Interviewer: A phenylalanine, with its broad nonpolar ring, sits on a helix near the start of our target, an NlpC/P60 domain-containing protein from the Terrabacteria group. The binder is an 80-residue miniprotein.

The target sequence is: MDYLKYFQNQKYELGKYDCWTFIQDVYKTERNITLPDVPVFNETNEGYLKSNIRHVQQSKPVRGSLVFVRTKEYNHVGYAISESEYMHKTSKTGVVISRIPKNAEFFEILS

The starting binder is: DDEEARELLIYLYERVSEYEDEDDEELFELYRQALRRASERGFREEIARIYFEELKEIEKAPEKDRIKKLKSFLKEIISA

Modelled complex:
Amino acid sequence: MDYLKYFQNQKYELGKYDCWTFIQDVYKTERNITLPDVPVFNETNEGYLKSNIRHVQQSKPVRGSLVFVRTKEYNHVGYAISESEYMHKTSKTGVVISRIPKNAEFFEILS
Amino acid sequence: DDEEARELLIYLYERVSEYEDEDDEELFELYRQALRRASERGFREEIARIYFEELKEIEKAPEKDRIKKLKSFLKEIISA
């Protein structure tokens, strides 16, 4: 997987260039899976994703897992690239590879 | 195999993210520019190893000097 291509677009704008639209691009590019649009992801909870996307919950991530992170202020998503690392886009950093937070949840996305 | 490049990106993020609450917009703008520049040029494994060692030396510096050294490091990537 060529990670560097994803670092070229560092704009962040909720609803247009955000954490969800980034993983839509990764899933389409790497897996040919089309994820649905969401109106405002930072207000979207886990229940919305579970109701609108075919998935299987995982206890541990694998490459390709959707990584869901809940914070005090918003929900966040990323794409697992290993059992310990994920690629994601944040308003502060743009696209980045980070260690998966301990409080993250994981889902296998079904085509 | 780009394992060294991946480890560098993770380590760089961890070092820069320590200052997320400092309101240093210049640091994060430099960070974003450096990543974009690296993606345009390609990120060779031997160059990644050199940068990784430079970041480790920055971590050894007194805390008061680290942001300035990080900014200089990021500018080096941008101009390289």
């Amino acid at each position: 997987m060529d990670y560097l291509k994803y670092f070229q677009n560092q704009k962040y704008e909720l609803g247009k260039y955000d954490c969800w639209t980034f993983i839509q691009d990764v899933y389409k590019t790497e897996r040919n899976i089309t994820l649905p649009d969401v109106p405002v992801f930072n207000e979207t909870n886990e229940g919305y994703l579970k109701s609108n996307i075919r998935h299987v919950q995982q206890s541990k991530p694998v490459r390709g897992s959707l990584v869901f992170v809940r914070t005090k202020e918003y929900n966040h998503v990323g794409y697992a690239i290993s059992e310990s690392e994920y690629m994601h886009k944040t308003s502060k950093t743009g696209v980045v590879i980070s260690r998966i937070p301990k409080n993250a949840e994981f889902f296998e996305i079904l085509s | 195999d780009d394992e060294e490049a991946r480890e560098l990106l993770i380590y760089l993020y961890e070092r820069v993210s320590e200052y997320e609450d400092e309101d240093d917009e210049e640091l994060f703008e430099l960070y974003r520019q450096a990543l974009r520049r690296a993606s345009e040029r390609g990120f060779r494994e031997e160059i990644a190893r050199i940068y990784f060692e430079e970041l480790k030396e920055i971590e050894k510096a007194p805390e008061k000097d680290r942001i300035k050294k990080l900014k200089s490091f990021l500018k080096e990537i941008i101009s390289a």

How should we read the results?

Designer: Every structure, and every gain, loss or unchanged outcome, is a computational estimate rather than a measurement. Each round is compared with the running best, initially the starting binder, which has no reliable placement on the target.

Interviewer: The first round changes the binder by E14F, F28Y and S39Y. What happens?

Designer: It is a predicted loss. Aromatic rings replace a glutamate on helix 1 and a serine on helix 2, while the ring at 28 gains a hydroxyl. Neither version docks convincingly, so contacts cannot explain the result.

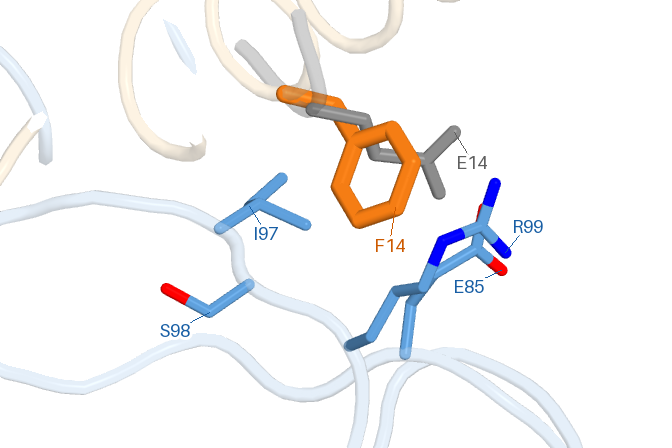
E14F near target E85, I97, S98 and R99, with the old binder laid onto the new pose, the old side chain gray, the new one orange and target residues blue. In every panel, a dashed line is a polar contact in that particular model; the text counts only contacts that most of the models share.

Interviewer: What about D2I, E14W and Y31N?

Designer: Another predicted loss. Two binder acids become hydrophobic, and a helix 2 tyrosine becomes a small amide. The placement stays uncertain, and no single change can be blamed.

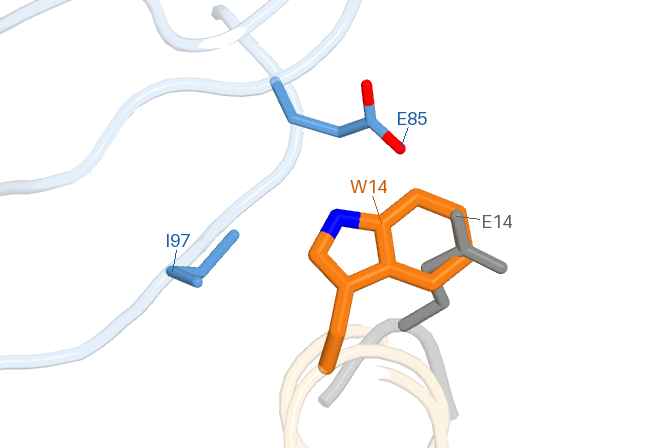
E14W near target E85 and I97, with the old binder laid onto the new pose.

Interviewer: And I10M, E20W and Y31M?

Designer: These also give a predicted loss. Two flexible methionines and a bulky tryptophan offer nonpolar surface, yet the binder finds no definite position.

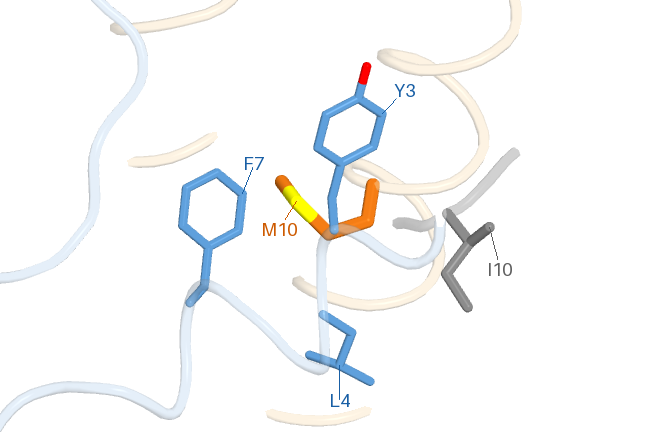
I10M near target Y3, L4 and F7, with the old binder laid onto the new pose.

Interviewer: How do D1S, I10R and S39A fare?

Designer: The prediction is a loss. The binder drops an acid at its tip, adds a positive charge on helix 1 and loses a hydroxyl on helix 2. There is no dependable interface to interpret.

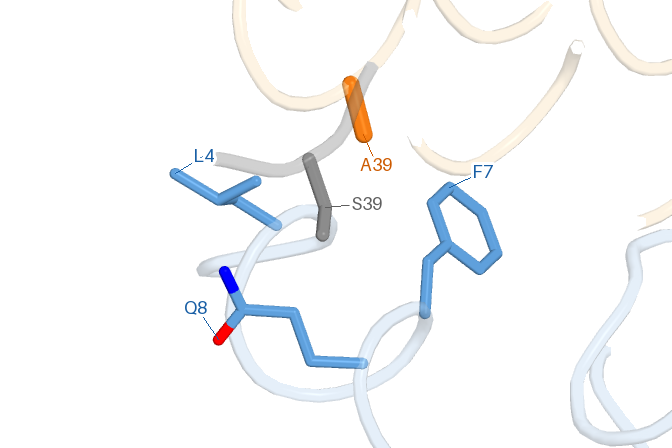
S39A with target L4, F7 and Q8.

Interviewer: What comes of L9I, Y31F and R32Y?

Designer: A predicted loss follows. The first two changes are conservative, while the third trades a positive charge for a ring. How the chains meet remains unresolved.

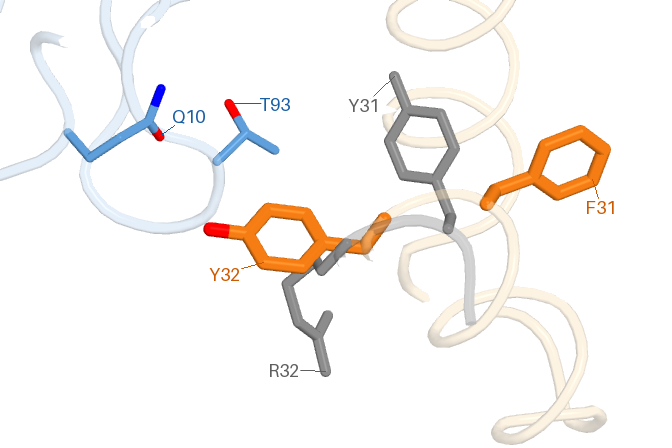
R32Y and Y31F near target Q10 and T93, with the old binder laid onto the new pose.

Interviewer: What does E20A do alone?

Designer: The prediction is essentially unchanged. Alanine removes a negative charge from the binder's first helix and makes no consistent contact with the target. The change is not kept.

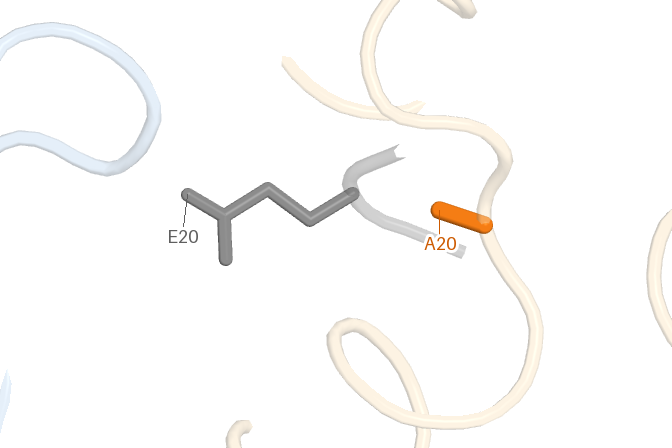
E20A, with the old binder laid onto the new pose and no target residue close enough to draw.

Interviewer: Next come L9N, F28L and S39D.

Designer: Together they bring a predicted loss. Binder position 9 turns polar, 28 loses its ring and 39 gains a charge. Without a trustworthy placement, the cause stays open.

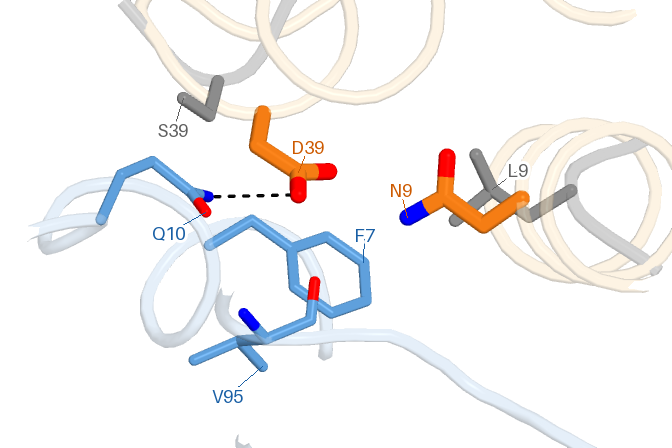
S39D and L9N near target F7, Q10 and V95, with the old binder laid onto the new pose.

Interviewer: And R6I, Y13N and Y31F?

Designer: That round is a predicted loss too. It removes a charge and a ring from helix 1 and a hydroxyl from helix 2, again without clear docking. The starting binder is still the running best.

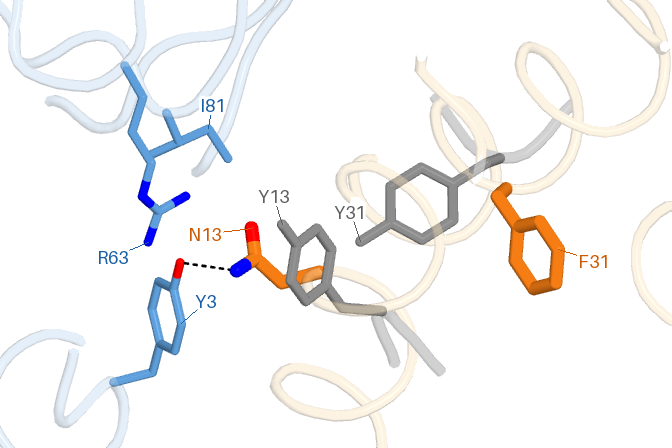
Y13N and Y31F near target Y3, R63 and I81, with the old binder laid onto the new pose.

Interviewer: What about I10V, A38I and R66K?

Designer: They produce a large predicted gain, and the binder now has a defined placement. Its V10, on helix 1, nestles against target strand residues E85, I97, S98 and R99. Its I38, on helix 2, only grazes target L4, and its K66, on helix 4, has no lasting contact.

Valine is one carbon smaller than isoleucine and may let the helix sit closer to the strands, while the larger residue at 38 may improve packing nearby. Those are inferences, since the changes arrive together. All three carry forward.

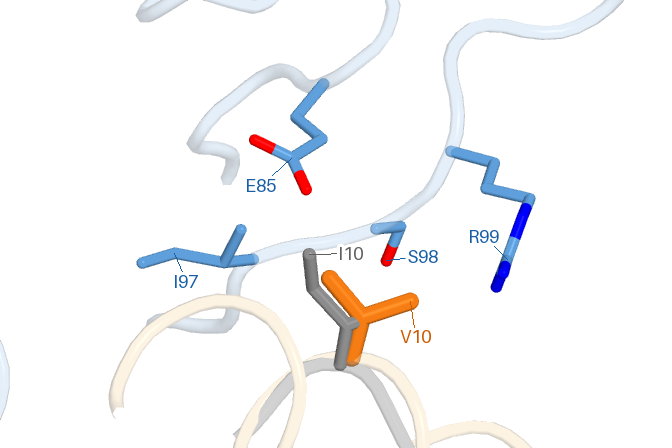
I10V with target E85, I97, S98 and R99.

Interviewer: On that new running best, what does S72E do?

Designer: It comes out about level in the prediction. Neither serine nor glutamate at this helix 4 position engages the target steadily, which may be why the added charge matters little. The binder keeps S72.

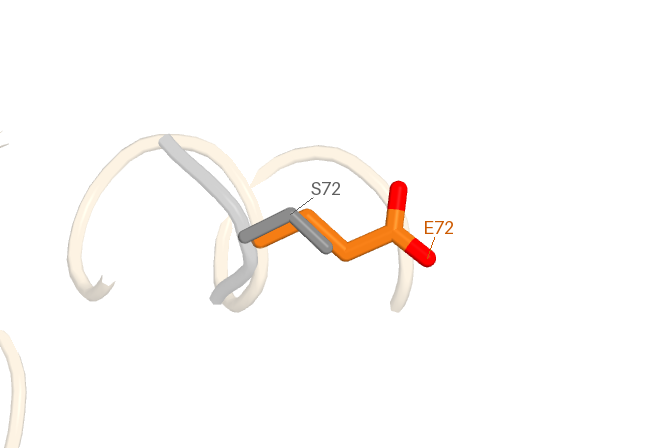
S72E, with no target residue close enough to draw.

Interviewer: How about F28L by itself?

Designer: That gives a predicted gain. The binder's phenylalanine, on helix 2, lies against target K92 and T93, whereas leucine touches only K92. Elsewhere, binder R6 now rests against target E85, and the backbone of binder E20 hydrogen bonds to target K92, although binder S39 loses contact with target F7.

A smaller hydrophobic side chain may let both helices settle differently. The same change belonged to an earlier losing trio, so a group's outcome need not describe each member. L28 is kept.

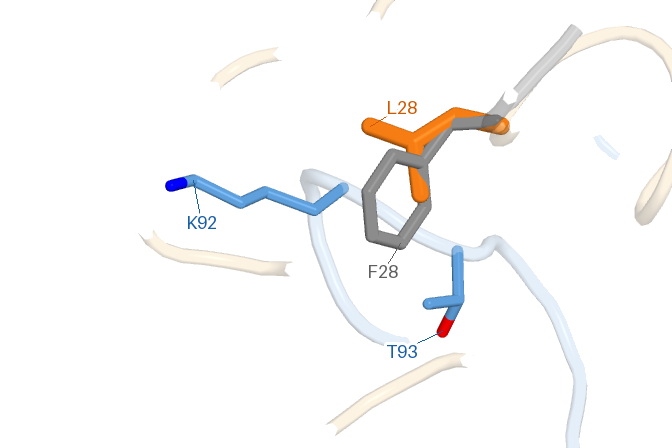
F28L with target K92 and T93.

Interviewer: What happens with F43M?

Designer: The result is a large predicted gain. In this binder loop, phenylalanine only brushes target L4, and methionine only brushes target M1 and L4. New packing appears farther away, between binder L9 and target I97 and between binder R36 and target Q10.

Such faint local contacts do not explain the size of the effect. Flexible methionine might let the neighbouring helices adjust more readily than a rigid ring does. M43 joins the running best.

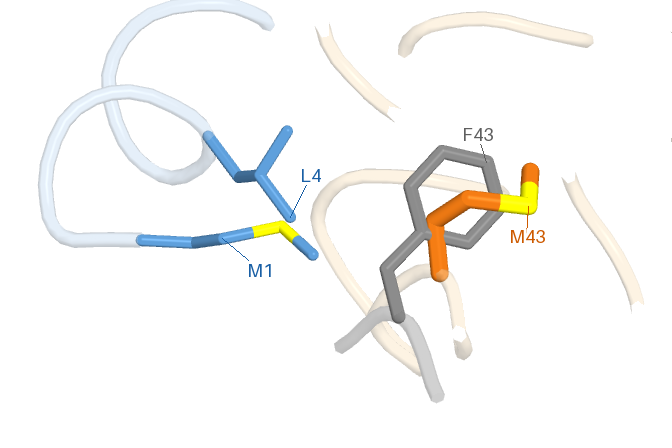
F43M with target M1 and L4.

Interviewer: And R36K?

Designer: It brings a predicted loss. Binder R36 lies along target Q8 and Q10, hydrogen bonding to Q8 through its backbone and to Q10 through its side chain. Lysine retains the backbone bond and the packing against Q10, but gives up the rest.

Both are positively charged, so the difference probably lies in arginine's flat, branched tip, which offers more ways to hydrogen bond with a glutamine. R36 stays.

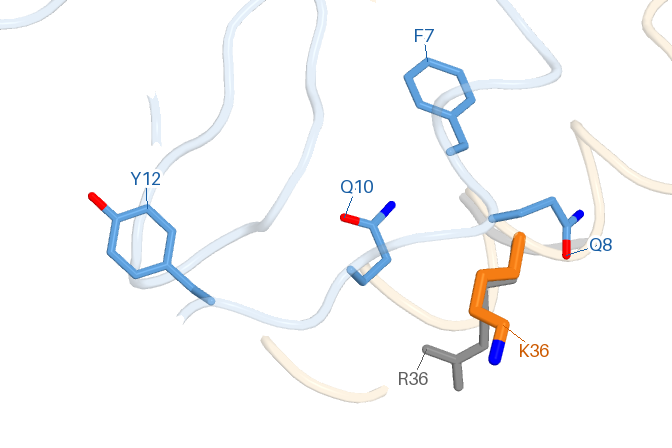
R36K with target F7, Q8, Q10 and Y12.

Interviewer: What do D2S, R6M and R32E do?

Designer: They cause a large predicted loss, and the placement becomes unreliable. In the running best, binder D2 touches target M1 and Y3 and hydrogen bonds to Y3. Binder R6 lies against target Y3, I81 and E85, forming a salt bridge with E85. Binder R32 contacts target Q10 and T93, bonds to the backbone of target K92, and uses its own backbone to bond to Q10.

Serine shortens the reach at 2, methionine cannot form the salt bridge, and glutamate reverses the charge at 32. Any of these could contribute, and none is kept.

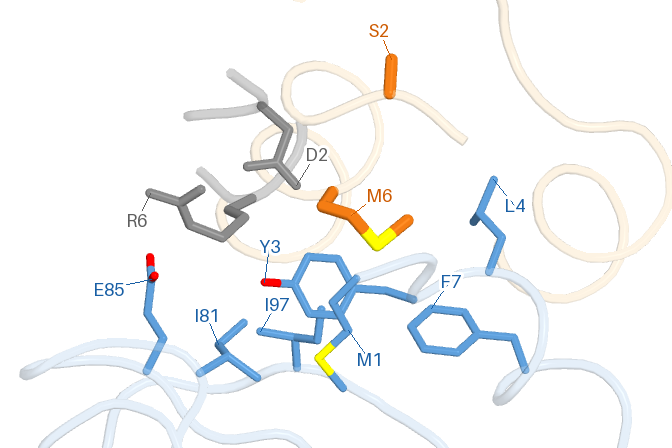
R6M and D2S with target M1, Y3, L4, F7, I81, E85 and I97.

Interviewer: How does E14T fare?

Designer: Here the predicted loss is large. Binder E14 only skims target R99, yet with threonine the binder no longer docks reliably. That slight contact does not explain it. Attraction between the opposite charges may matter, or threonine, which branches close to the backbone, may suit helix 1 poorly. E14 remains.

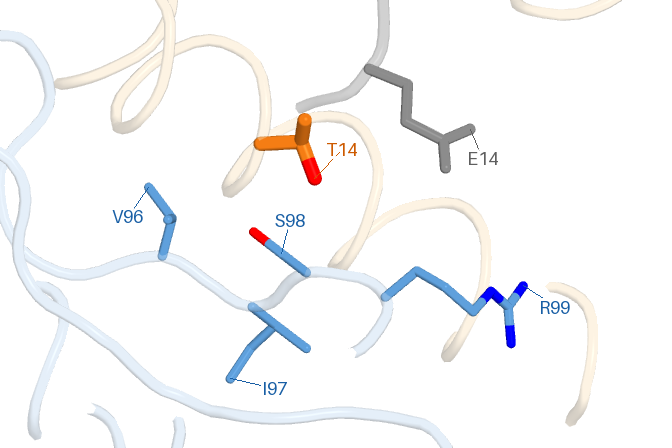
E14T near target V96, I97, S98 and R99, with the variant laid onto the earlier design's pose.

Interviewer: What about Y13D?

Designer: Again, a large predicted loss. Binder Y13 covers target V96 and S98, and the aspartate version has no settled position. A broad ring can shield a valine on a strand, whereas a short acid prefers water, so losing that cover is a plausible cause. The tyrosine stays.

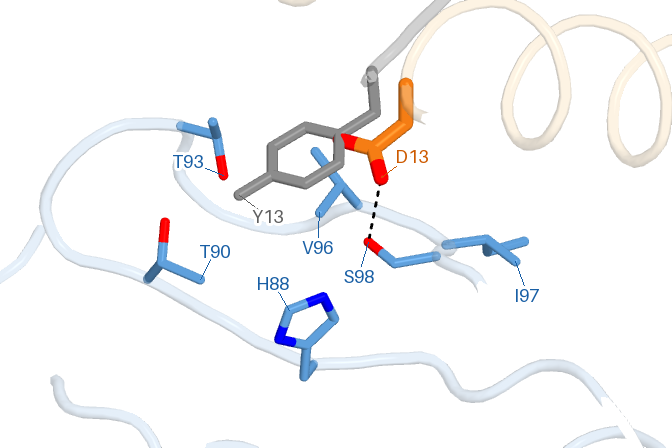
Y13D with target H88, T90, T93, V96, I97 and S98.

Interviewer: And S39A on its own?

Designer: That change gives a large predicted loss. Binder S39 hydrogen bonds to target Q8 and to the backbone of target L4. Alanine still touches Q8 but makes neither bond. Binder L9 also loses its packing against target I97, and binder R36 its backbone bond to Q8.

Only a hydroxyl is removed, which suggests that it helps align helix 2 with the target's helix. The running best retains S39.

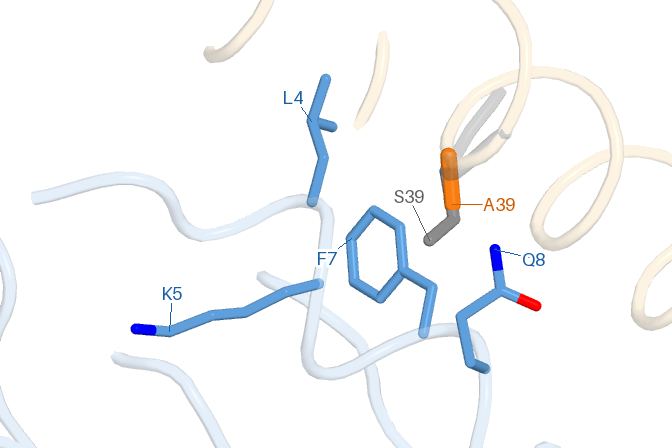
S39A with target L4, K5, F7 and Q8.

Interviewer: What does E20A do on the current running best?

Designer: This time it is a predicted loss. Binder E20 rests against target K92, while alanine makes a backbone hydrogen bond to it instead. Binder S39 gains contact with target F7, but target Q10 loses its bond to the backbone of binder R32, along with its bond and packing with binder R36.

The long, acidic side chain may help position the binder beside that lysine. The earlier neutral result fits this reading, since the starting binder has no defined interface to disturb. E20 is retained.

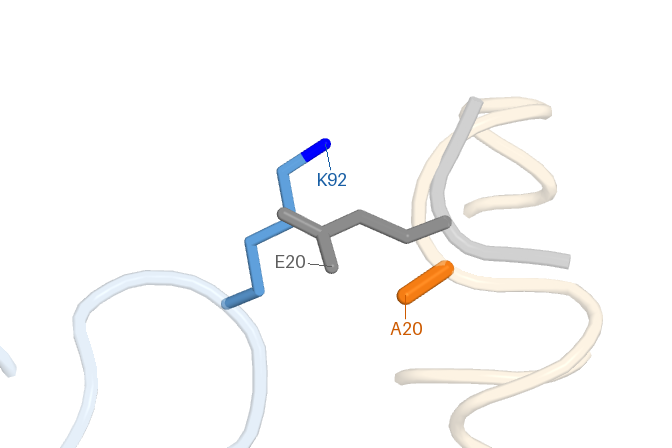
E20A with target K92.

Interviewer: What comes of D2E, R36K and A80Q?

Designer: They add up to a large predicted loss. Glutamate at binder position 2 keeps the charge but loses aspartate's contacts with target M1 and Y3. Binder K36 holds on to target Q8 but leaves Q10, and binder position 80 has no steady contact either way.

Elsewhere, binder A5, L9 and V10 lose packing against target M1, I97 and S98, respectively. Binder Y13 picks up target T93 and binder S39 picks up target F7, but binder R6 now sits near target R63, a like charge. R36K is unfavorable alone, though its share here is unknown. None of these changes is kept.

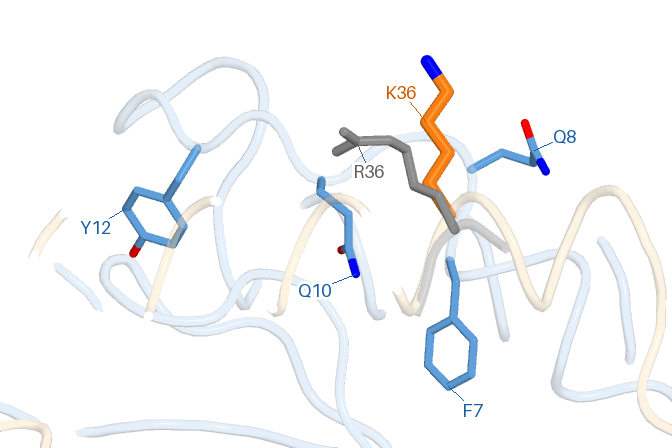
R36K with target F7, Q8, Q10 and Y12.

Interviewer: Which design comes out best overall?

Designer: The one from the F43M round, carrying I10V, F28L, A38I, F43M and R66K. It shows a large predicted gain over the start, with a confidently modelled interface.

Its sequence is: DDEEARELLVYLYERVSEYEDEDDEELLELYRQALRRISERGMREEIARIYFEELKEIEKAPEKDKIKKLKSFLKEIISA

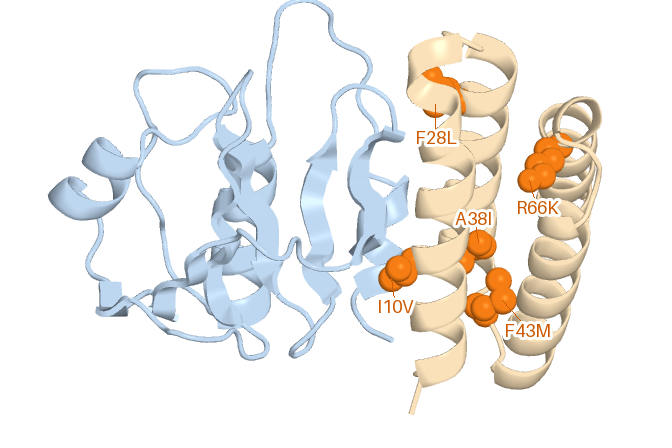
The whole final complex, with the target pale blue, the binder pale orange and side chains that differ from the start as orange spheres.

Interviewer: So what does this target want from a binder?

Designer: The predictions favor two helices that cover a nonpolar patch spanning the target's opening helix and nearby strands. Binder L9, L35 and I38 gather around target F7, with L9 also reaching target I97 and I38 reaching target L4. Compact V10 fits against the strands, while binder Y13 and Y31 cover target V96. Of these, only Y13 is tested alone, and there the ring is strongly preferred to aspartate.

Around that patch, they favor precisely placed polar groups on the binder: serine at 39 for target Q8 and the L4 backbone, arginine at 36 for target Q10, and glutamates at 14 and 20 near target R99 and K92. Binder D2, R6 and R32 add bonds to target Y3, E85 and the K92 backbone, though their support comes from grouped changes. At binder positions 28 and 43, leucine and methionine are respectively preferred to phenylalanine.

The predictions argue against removing the hydroxyl at 39, putting aspartate at 13 or shortening the glutamates at 14 and 20. They also caution against assuming that lysine can stand in for arginine, or that a residue with little contact is free to change.